A binder for this YdhG-like domain-containing protein had to match a chemically mixed surface, where aromatic and aliphatic side chains lay close to charged groups, polar loops and exposed backbone. Covering hydrophobic surface is generally favorable, but a polar group that loses its water in the process needs a new partner.

The target sequence was: MVQSRAANVDDFMQEVAPERRPALDRLRALCLERFGADSEVMAFGMPAYGDPKSPLVAFNSQKQHIAIYPGRAALDAFAERLAGVDRGGGCVRWKKPDKIDFDLLADILDHVRDTGRGGC

The starting design, a helical minibinder of 72 residues, was: MDEAIEEVFEKMKQVPEYDPLMDDFYDEIQAARMEGASREEIERITRRFLRRVRNPRYRRLLRELLRRLRAL

This is the structural model for those sequences.
């Protein structure tokens, strides 16, 4: 299990394997575009975005996969498009960076931005 | 509960054998914590993985987490 001790996301990105870094840079860009740089923090040992007090989305580079954590509600809303994708409770995983469906991830992240974690 | 989870994670990092199920366990626990999961939800996840994990060192740590959660 990978739990980074990096103080910021830039340092986290330097820990990422070079072959994965372009994919994670793209994922970071999708998150920044939707949630803004002022929401970017390290939480739970990984880059996290959205609400400063309660992040809405995070991602991590594990030993054998890249994981994205957009919340269970978002994953349930996209269940048909996620058919065949490796998922757990509240996360989706890709072993190979070139297999990541960034169009799907962008749509999931738009959903999280628009709906939040149950509103206020 | 967060202290118990983090202490058990630190012990799991010291187990020399790699088991991809433990990365899956980590993913599910951290996803649940981000969403404000109850102690009971963390227990359910832990029990589910205890049924699947075979390495005795990981199994002892999963049982340790369950004991600590039940004592809260």
């Amino acid at each position: 299990m990978v739990q980074s001790r990096a103080a910021n996301v830039d340092d986290f990105m330097q820990e990422v394997a070079p072959e994965r870094r372009p994919a994670l840079d793209r994922l970071r860009a999708l998150c920044l575009e939707r949630f803004g740089a002022d929401s970017e923090v390290m939480a739970f040992g990984m880059p996290a975005y959205g609400d400063p007090k309660s992040p809405l989305v995070a991602f991590n580079s594990q030993k054998q996969h890249i994981a994205i954590y957009p919340g269970r509600a978002a994953l349930d809303a996209f269940a048909e498009r996620l058919a065949g994708v490796d998922r757990g409770g509240g996360c989706v995983r890709w072993k190979k960076p070139d297999k990541i469906d960034f169009d799907l991830l962008a749509d999931i992240l738009d959903h999280v931005r628009d709906t939040g974690r149950g509103g206020c | 509960m967060d202290e118990a989870i983090e202490e058990v994670f630190e012990k799991m990092k010291q187990v020399p054998e790699y088991d991809p199920l433990m990365d899956d366990f980590y993913d599910e626990i951290q996803a649940a914590r981000m969403e404000g999961a109850s102690r009971e939800e963390i227990e359910r996840i832990t029990r589910r993985f205890l049924r699947r994990v075979r390495n005795p060192r990981y199994r002892r740590l999963l049982r340790e987490l369950l004991r600590r959660l039940r004592a809260l």

All structures here were computed, and every verdict on binding was a prediction drawn from a modeled interface, not a measurement.

At the start, the binder's first helix met the target's N-terminus, while its second helix spanned a polar region around target His65 and Arg93 and a hydrophobic patch around target Phe44. Each candidate was made from, and compared with, the best design so far, called the baseline.

The first candidate had lysine in place of Tyr26, a second-helix residue that lay against target Met1 and Gln3 and hydrogen-bonded to the backbone of target Phe44. The prediction hardly moved, and the baseline stayed. Lysine kept only the Met1 contact, but binder Gln30 gained packing against target Met46 and Tyr69, which may have helped offset the loss.

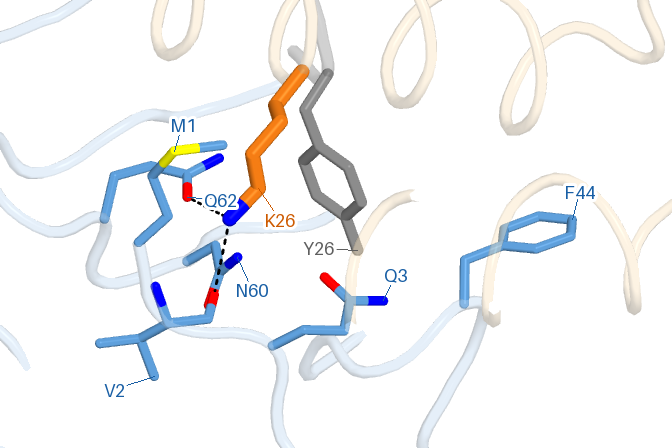
Lysine in place of Tyr26 near target Met1, Gln3 and Phe44, with the old side chain gray, the new one orange and target residues blue. Here and below, any dashes link polar atoms that lie close in one sampled model; some don't hold up in repeat predictions, and the text doesn't count them.

Next came serine in place of Glu6, which hydrogen-bonded to target Gln3 from the first helix. This candidate came out ahead in the prediction and became the baseline. Serine bonded to Gln3 through both side chain and backbone, and binder Phe9 and Glu10 also reached that glutamine. The shorter side chain probably let the target's N-terminal segment settle along the helix.

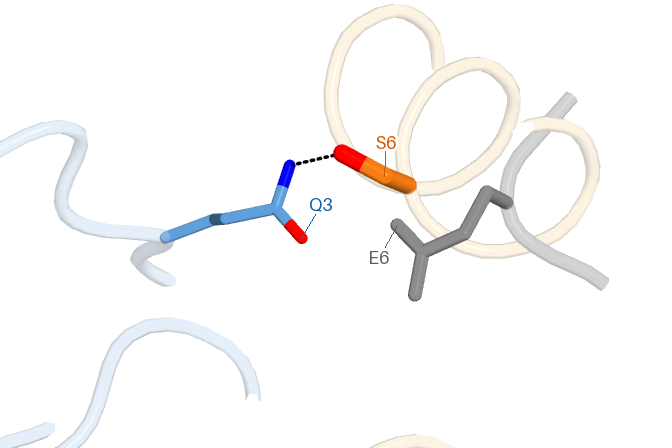
Serine in place of Glu6, beside target Gln3.

Tyrosine was then tried in place of Asp24, which formed a salt bridge with target Arg93. The design was predicted to bind worse and was set aside. The ring rested against Arg93, but in this setting the packing apparently did not repay the lost charge pair.

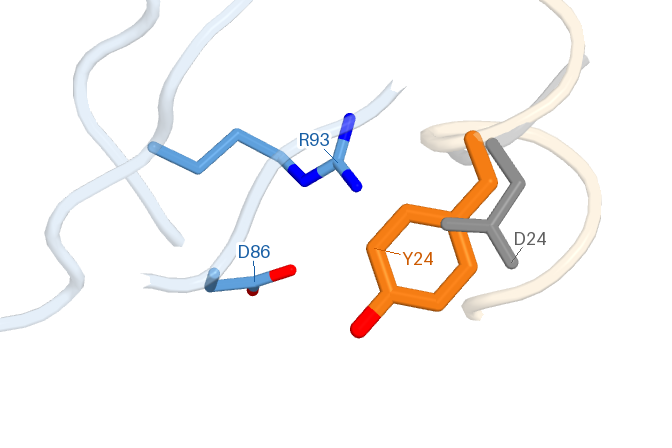
Tyrosine in place of Asp24, with target Asp86 and Arg93.

Farther along the second helix, leucine went in place of Glu35, which touched target Gly71 and hydrogen-bonded to the backbone of target Arg72. By the model, this candidate was less likely to bind. Leucine touched only target Gly119. A hydrocarbon side chain cannot accept a hydrogen bond, so it may have brought bulk to this backbone-lined spot with little in return.

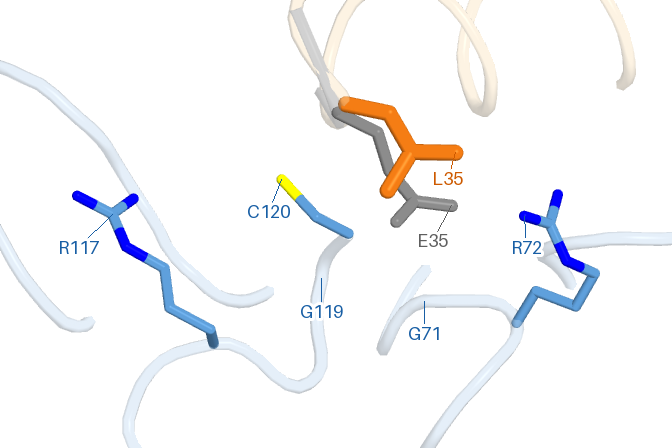
Leucine in place of Glu35, near target Gly71, Arg72 and Gly119.

Another candidate carried phenylalanine in place of Asp27. On the target, the aspartate hydrogen-bonded to His65 and Tyr69, lay against Tyr69 and Cys91, and paired with the charge of Arg93. The change came out behind in the prediction. The ring contacted target Gln62, Ala67, Tyr69, Cys91 and Arg93 but made none of the polar bonds, suggesting that this site needed its polar groups satisfied more than it needed filling.

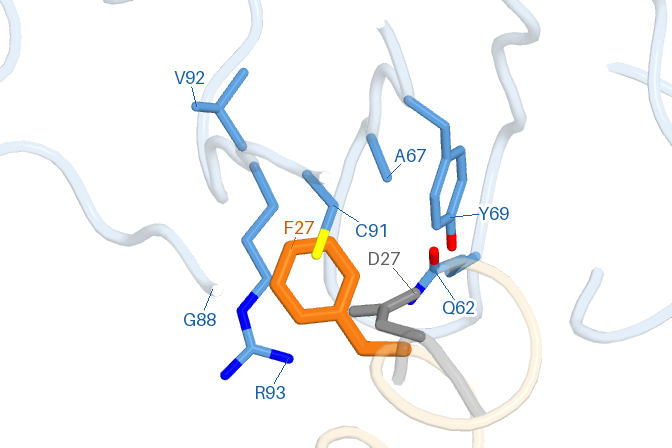
Phenylalanine in place of Asp27, among target Gln62, Ala67, Tyr69, Cys91 and Arg93.

Three changes then came together: glutamate in place of Tyr18, leucine in place of Asp27 and tyrosine in place of Gln30. Binder Tyr18, in a loop, touched target Gln64, and Asp27 held its polar network. Gln30 bonded to the backbone of target Phe44 and lay against target Met46 and Tyr69. The combination was predicted to bind far worse. It could not be placed reliably on the target. Losing the Asp27 carboxylate was a plausible cause, though the changes could not be separated.

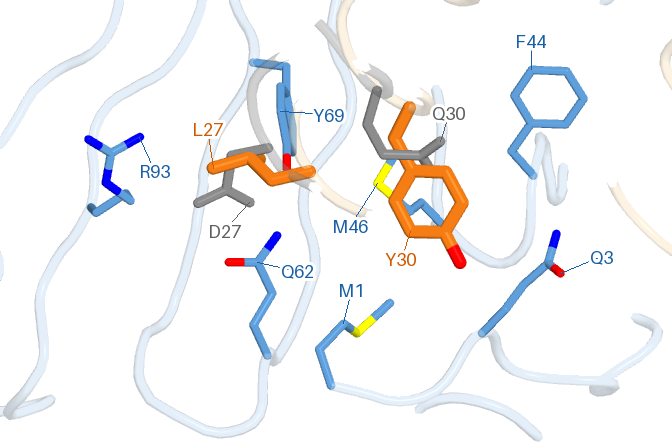
Leucine in place of Asp27 and tyrosine in place of Gln30, with target Phe44, Met46, Tyr69 and Arg93.

The next candidate combined glutamate in place of Asp23, tyrosine in place of Asp24 and alanine in place of Glu35. On the target, Asp23 touched His65, Asp24 paired with Arg93, and Glu35 met Gly71 and the Arg72 backbone. The model judged it more likely to bind, and all three changes entered the baseline.

Binder Glu23 now hydrogen-bonded to target His65 and the backbones of target Met1, Lys63 and Gln64, while its own backbone bonded to target Gln62. Tyr24 lay against target His65 and Arg93, and Ala35 made a backbone-to-backbone hydrogen bond with target Gly119. Glutamate's extra methylene plausibly brought the polar loop within reach. Since Tyr24 alone had been unfavorable, the gain presumably depended on one or both of its companions.

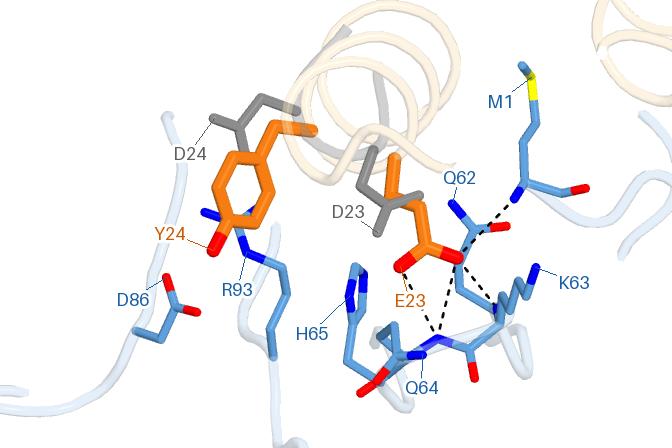
Glutamate in place of Asp23 and tyrosine in place of Asp24, near target Gln62, Lys63, Gln64, His65 and Arg93.

Lysine in place of Tyr26 was tried on this new baseline, where the tyrosine touched target Met1, Val2 and Gln62 and hydrogen-bonded to target Asn60 and the Val2 backbone. The candidate came out about level in the prediction and was not kept. Lysine retained only packing with Val2, although new contacts from binder Phe9 and Arg33 to the target's N-terminal segment may have compensated.

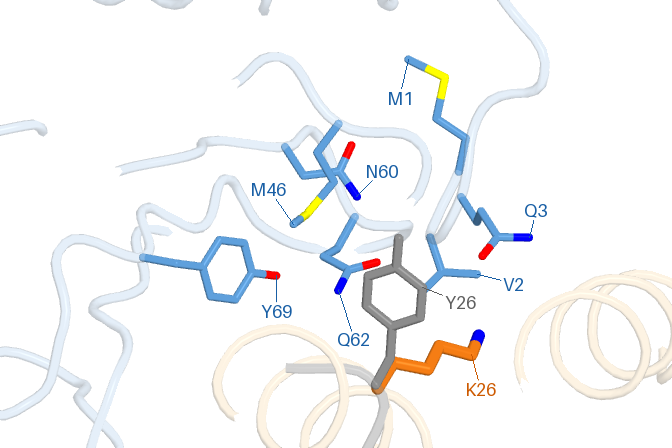
Lysine in place of Tyr26, with target Met1, Val2, Asn60 and Gln62.

Histidine then went in place of Glu28, which only grazed target Gly88 and Gly89. This design fell far behind in the prediction. Histidine merely brushed target Arg93, and binder Met34 lost contact with target Met46. These small shifts did not explain so large a drop.

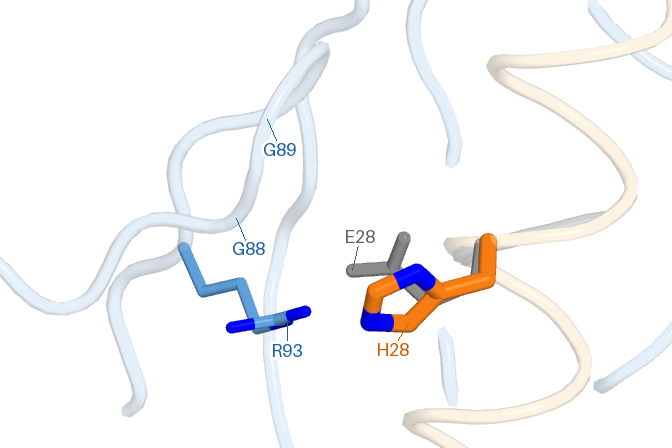
Histidine in place of Glu28, near target Gly88, Gly89 and Arg93.

A further candidate had glutamine in place of Glu23, lysine in place of Tyr26 and proline in place of Asp27. The old residues engaged, respectively, the target's loop from Gln62 to His65, its N-terminus, and its site around Tyr69 and Arg93. Binding was far less likely, by the model, and no dependable arrangement of the complex emerged. Two well-connected carboxylates had gone, and proline, lacking a backbone NH, tends to disrupt a helix. Either effect could have contributed.

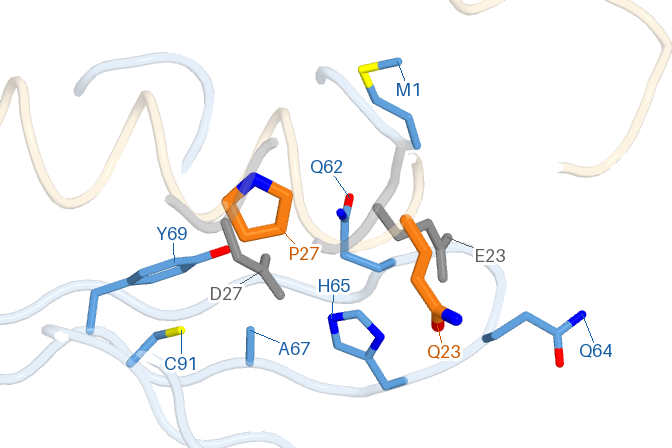
Proline in place of Asp27 and glutamine in place of Glu23, overlaid on the earlier design's pose near target Gln62, His65 and Tyr69.

Tyrosine in place of Phe9 was combined with glutamate in place of Met34 and valine in place of Ala35. Phe9 touched target Met1 and Gln3, Ala35 bonded to target Gly119, and Met34 nestled among target Phe44, Met46, Pro55, Val57 and Ala58. The prediction put this candidate far behind. Its position on the target was left uncertain. Pressing a charge into a hydrophobic patch was a likely problem, but the other changes could have shared the blame.

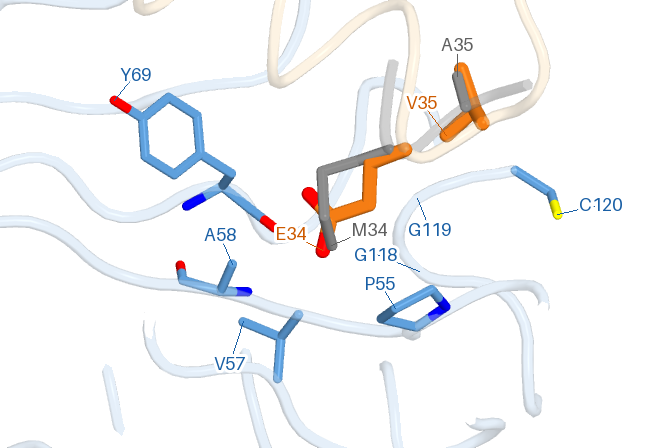
Glutamate in place of Met34 and valine in place of Ala35, overlaid on the earlier design's pose near target Pro55, Val57, Ala58 and Gly119.

Then came arginine in place of Tyr18, arginine in place of Glu28 and serine in place of Ala31. Tyr18 lay against target Lys63 and Gln64, Glu28 skirted target Gly88 and Gly89, and Ala31 sat on target Gly90. The result was predicted to bind worse. Arg18 kept only Gln64, Arg28 found no lasting partner, and Ser31 stayed on Gly90, while the first helix lost hydrogen bonds to target Gln3. Added positive charge may have been unwelcome near target Lys63 and Arg93, though no change was isolated.

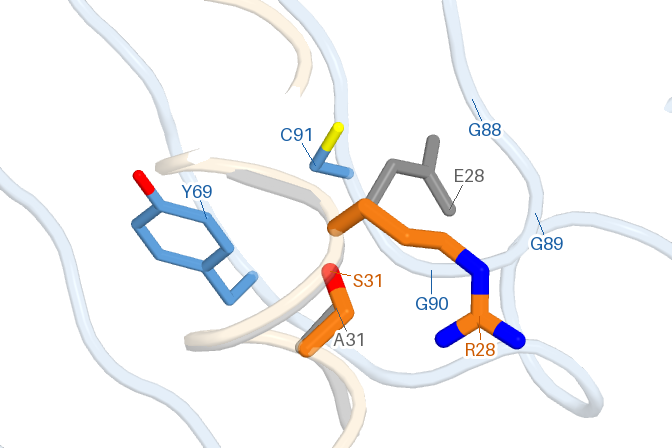
Serine in place of Ala31 and arginine in place of Glu28, beside target Gly88, Gly89 and Gly90.

Another set placed alanine in place of Glu10, aspartate in place of Tyr18 and leucine in place of Met34. Glu10 had a hydrogen bond to target Gln3 and a salt bridge to target Arg5, Tyr18 touched target Lys63 and Gln64, and Met34 filled the hydrophobic patch. Predicted binding was essentially unchanged, so the baseline stood. Ala10 had no steady contact, Asp18 formed a salt bridge with target Lys63, and Leu34 lay against target Phe44, Met46, Ala58 and Tyr69. Gains and losses may have balanced, with leucine preserving the hydrophobic contact.

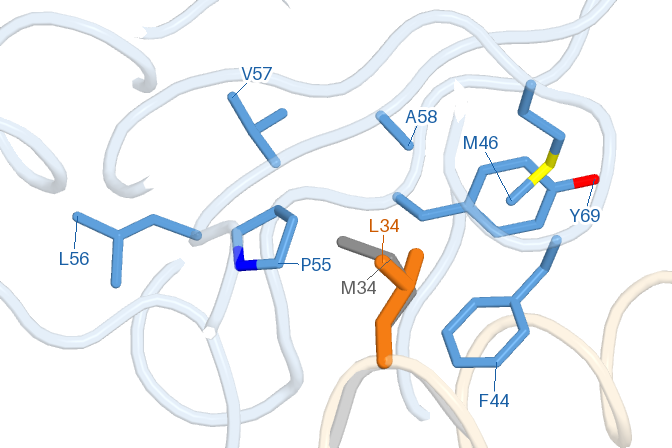
Leucine in place of Met34, among target Phe44, Met46, Ala58 and Tyr69.

Tyrosine was next put in place of Ala35, whose backbone bonded to that of target Gly119. The model found this design less likely to bind. Yet tyrosine hydrogen-bonded to the backbones of target Leu56, Tyr69, Pro70 and Gly71, and touched target Gly71 and Gly119. The contacts alone did not account for the outcome, although, as with leucine here, a bulky side chain may have been costly to accommodate.

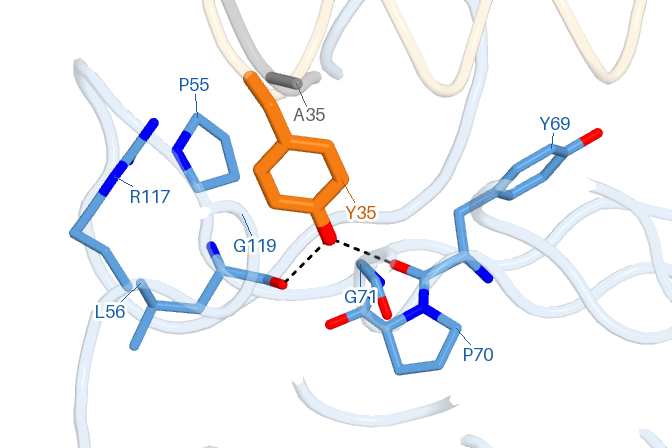
Tyrosine in place of Ala35, with target Leu56, Tyr69, Pro70, Gly71 and Gly119.

Asparagine in place of Gln30 shortened a side chain that bonded to the backbone of target Phe44 and rested on target Met46 and Tyr69. This candidate was predicted to bind better and became the baseline. Asparagine kept the packing but gave up the hydrogen bond. Elsewhere, binder Phe9 and Lys13 reached target Val2 and binder Tyr24 hydrogen-bonded to target Asp86, while binder Tyr26 lost some contacts. The benefit was probably indirect, with the smaller residue letting the two surfaces settle differently.

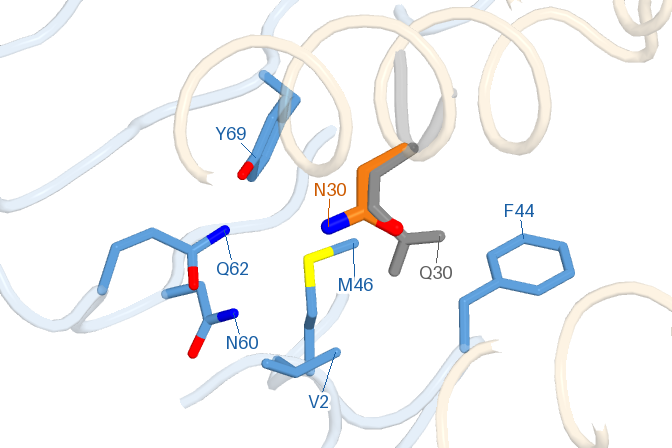
Asparagine in place of Gln30, near target Phe44, Met46 and Tyr69.

The same position then received tryptophan in place of Asn30, which touched target Met46 and Tyr69. In the prediction, it came out behind. The indole lay against target Phe44 and Met46, and packing by the binder's first helix shifted from target Val2 and Gln3 toward Met1. The large ring may have disturbed the fit that asparagine allowed.

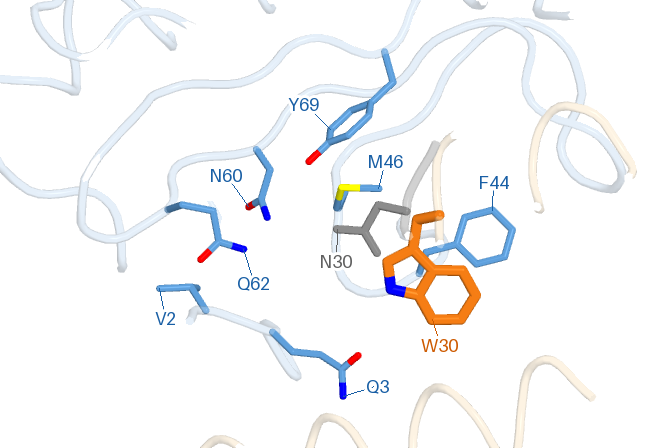
Tryptophan in place of Asn30, with target Val2, Gln3, Phe44, Met46 and Tyr69.

Lysine in place of Tyr26 was tested again, now on a baseline where the tyrosine touched only target Val2. This time the design was predicted to bind far worse. Lysine still touched Val2, but binder Glu10 lost its hydrogen bond to target Gln3, binder Lys13 left Val2, and binder Tyr18 left target Lys63. The local contact offered no explanation. The ring may have come to support the surrounding interface, which would explain why a change tolerated on earlier baselines was costly on this one.

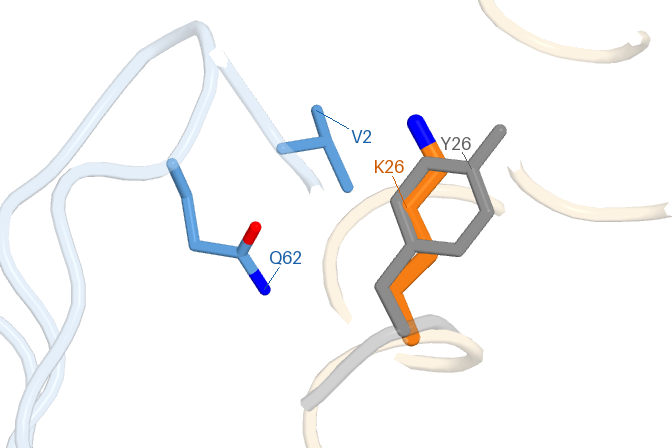
Lysine in place of Tyr26, beside target Val2 and Gln62.

The best design overall was therefore the candidate that introduced Asn30. It carried serine in place of Glu6, glutamate in place of Asp23, tyrosine in place of Asp24, asparagine in place of Gln30 and alanine in place of Glu35. It was predicted to bind far better than the starting design, and its interface was modeled with confidence.

Its sequence was: MDEAISEVFEKMKQVPEYDPLMEYFYDEINAARMAGASREEIERITRRFLRRVRNPRYRRLLRELLRRLRAL

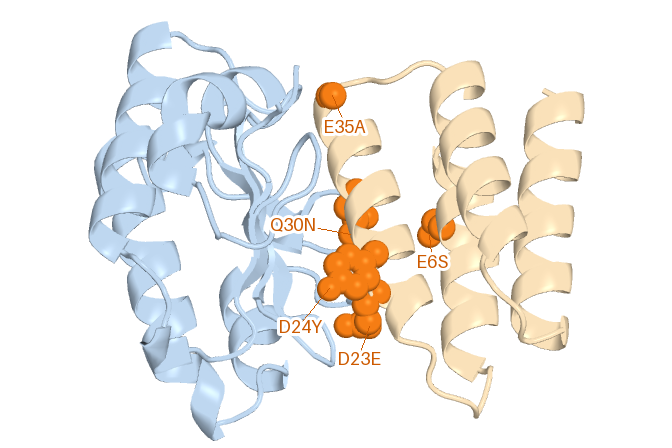
The whole final complex, with the target pale blue, the binder pale orange and the side chains that differ from the start as orange spheres.

Taken together, the predictions favored a second helix that matched the target's chemistry region by region. At the polar end, they favored carboxylates: Glu23 reaching the target's loop from Gln62 to Gln64, and Asp27 bonding to target Gln62, His65, Tyr69 and Arg93. At the other end, they favored a hydrophobic residue at binder position 34 against target Phe44, Met46 and Ala58, with methionine retained and leucine tolerated in one combination. Compact residues completed that face, with Asn30 over target Met46 and Tyr69, Ala31 against target Gly90 and Ala35 against target Gly119.

For the target's N-terminal segment, the predictions favored a small hydrogen-bonding residue at binder position 6, supported by Phe9, Glu10 and Lys13. They also favored keeping binder Glu28 and, in the final setting, Tyr26, despite their sparse contacts, while Tyr24 was favored only alongside Glu23 and Ala35. They disfavored a hydrophobic replacement for Asp27 and bulky side chains at binder positions 30 and 35, even where these added contacts. Less certainly, since the evidence came from combined changes, they disfavored a charge at position 34, proline within the second helix, and arginine at positions 18 and 28.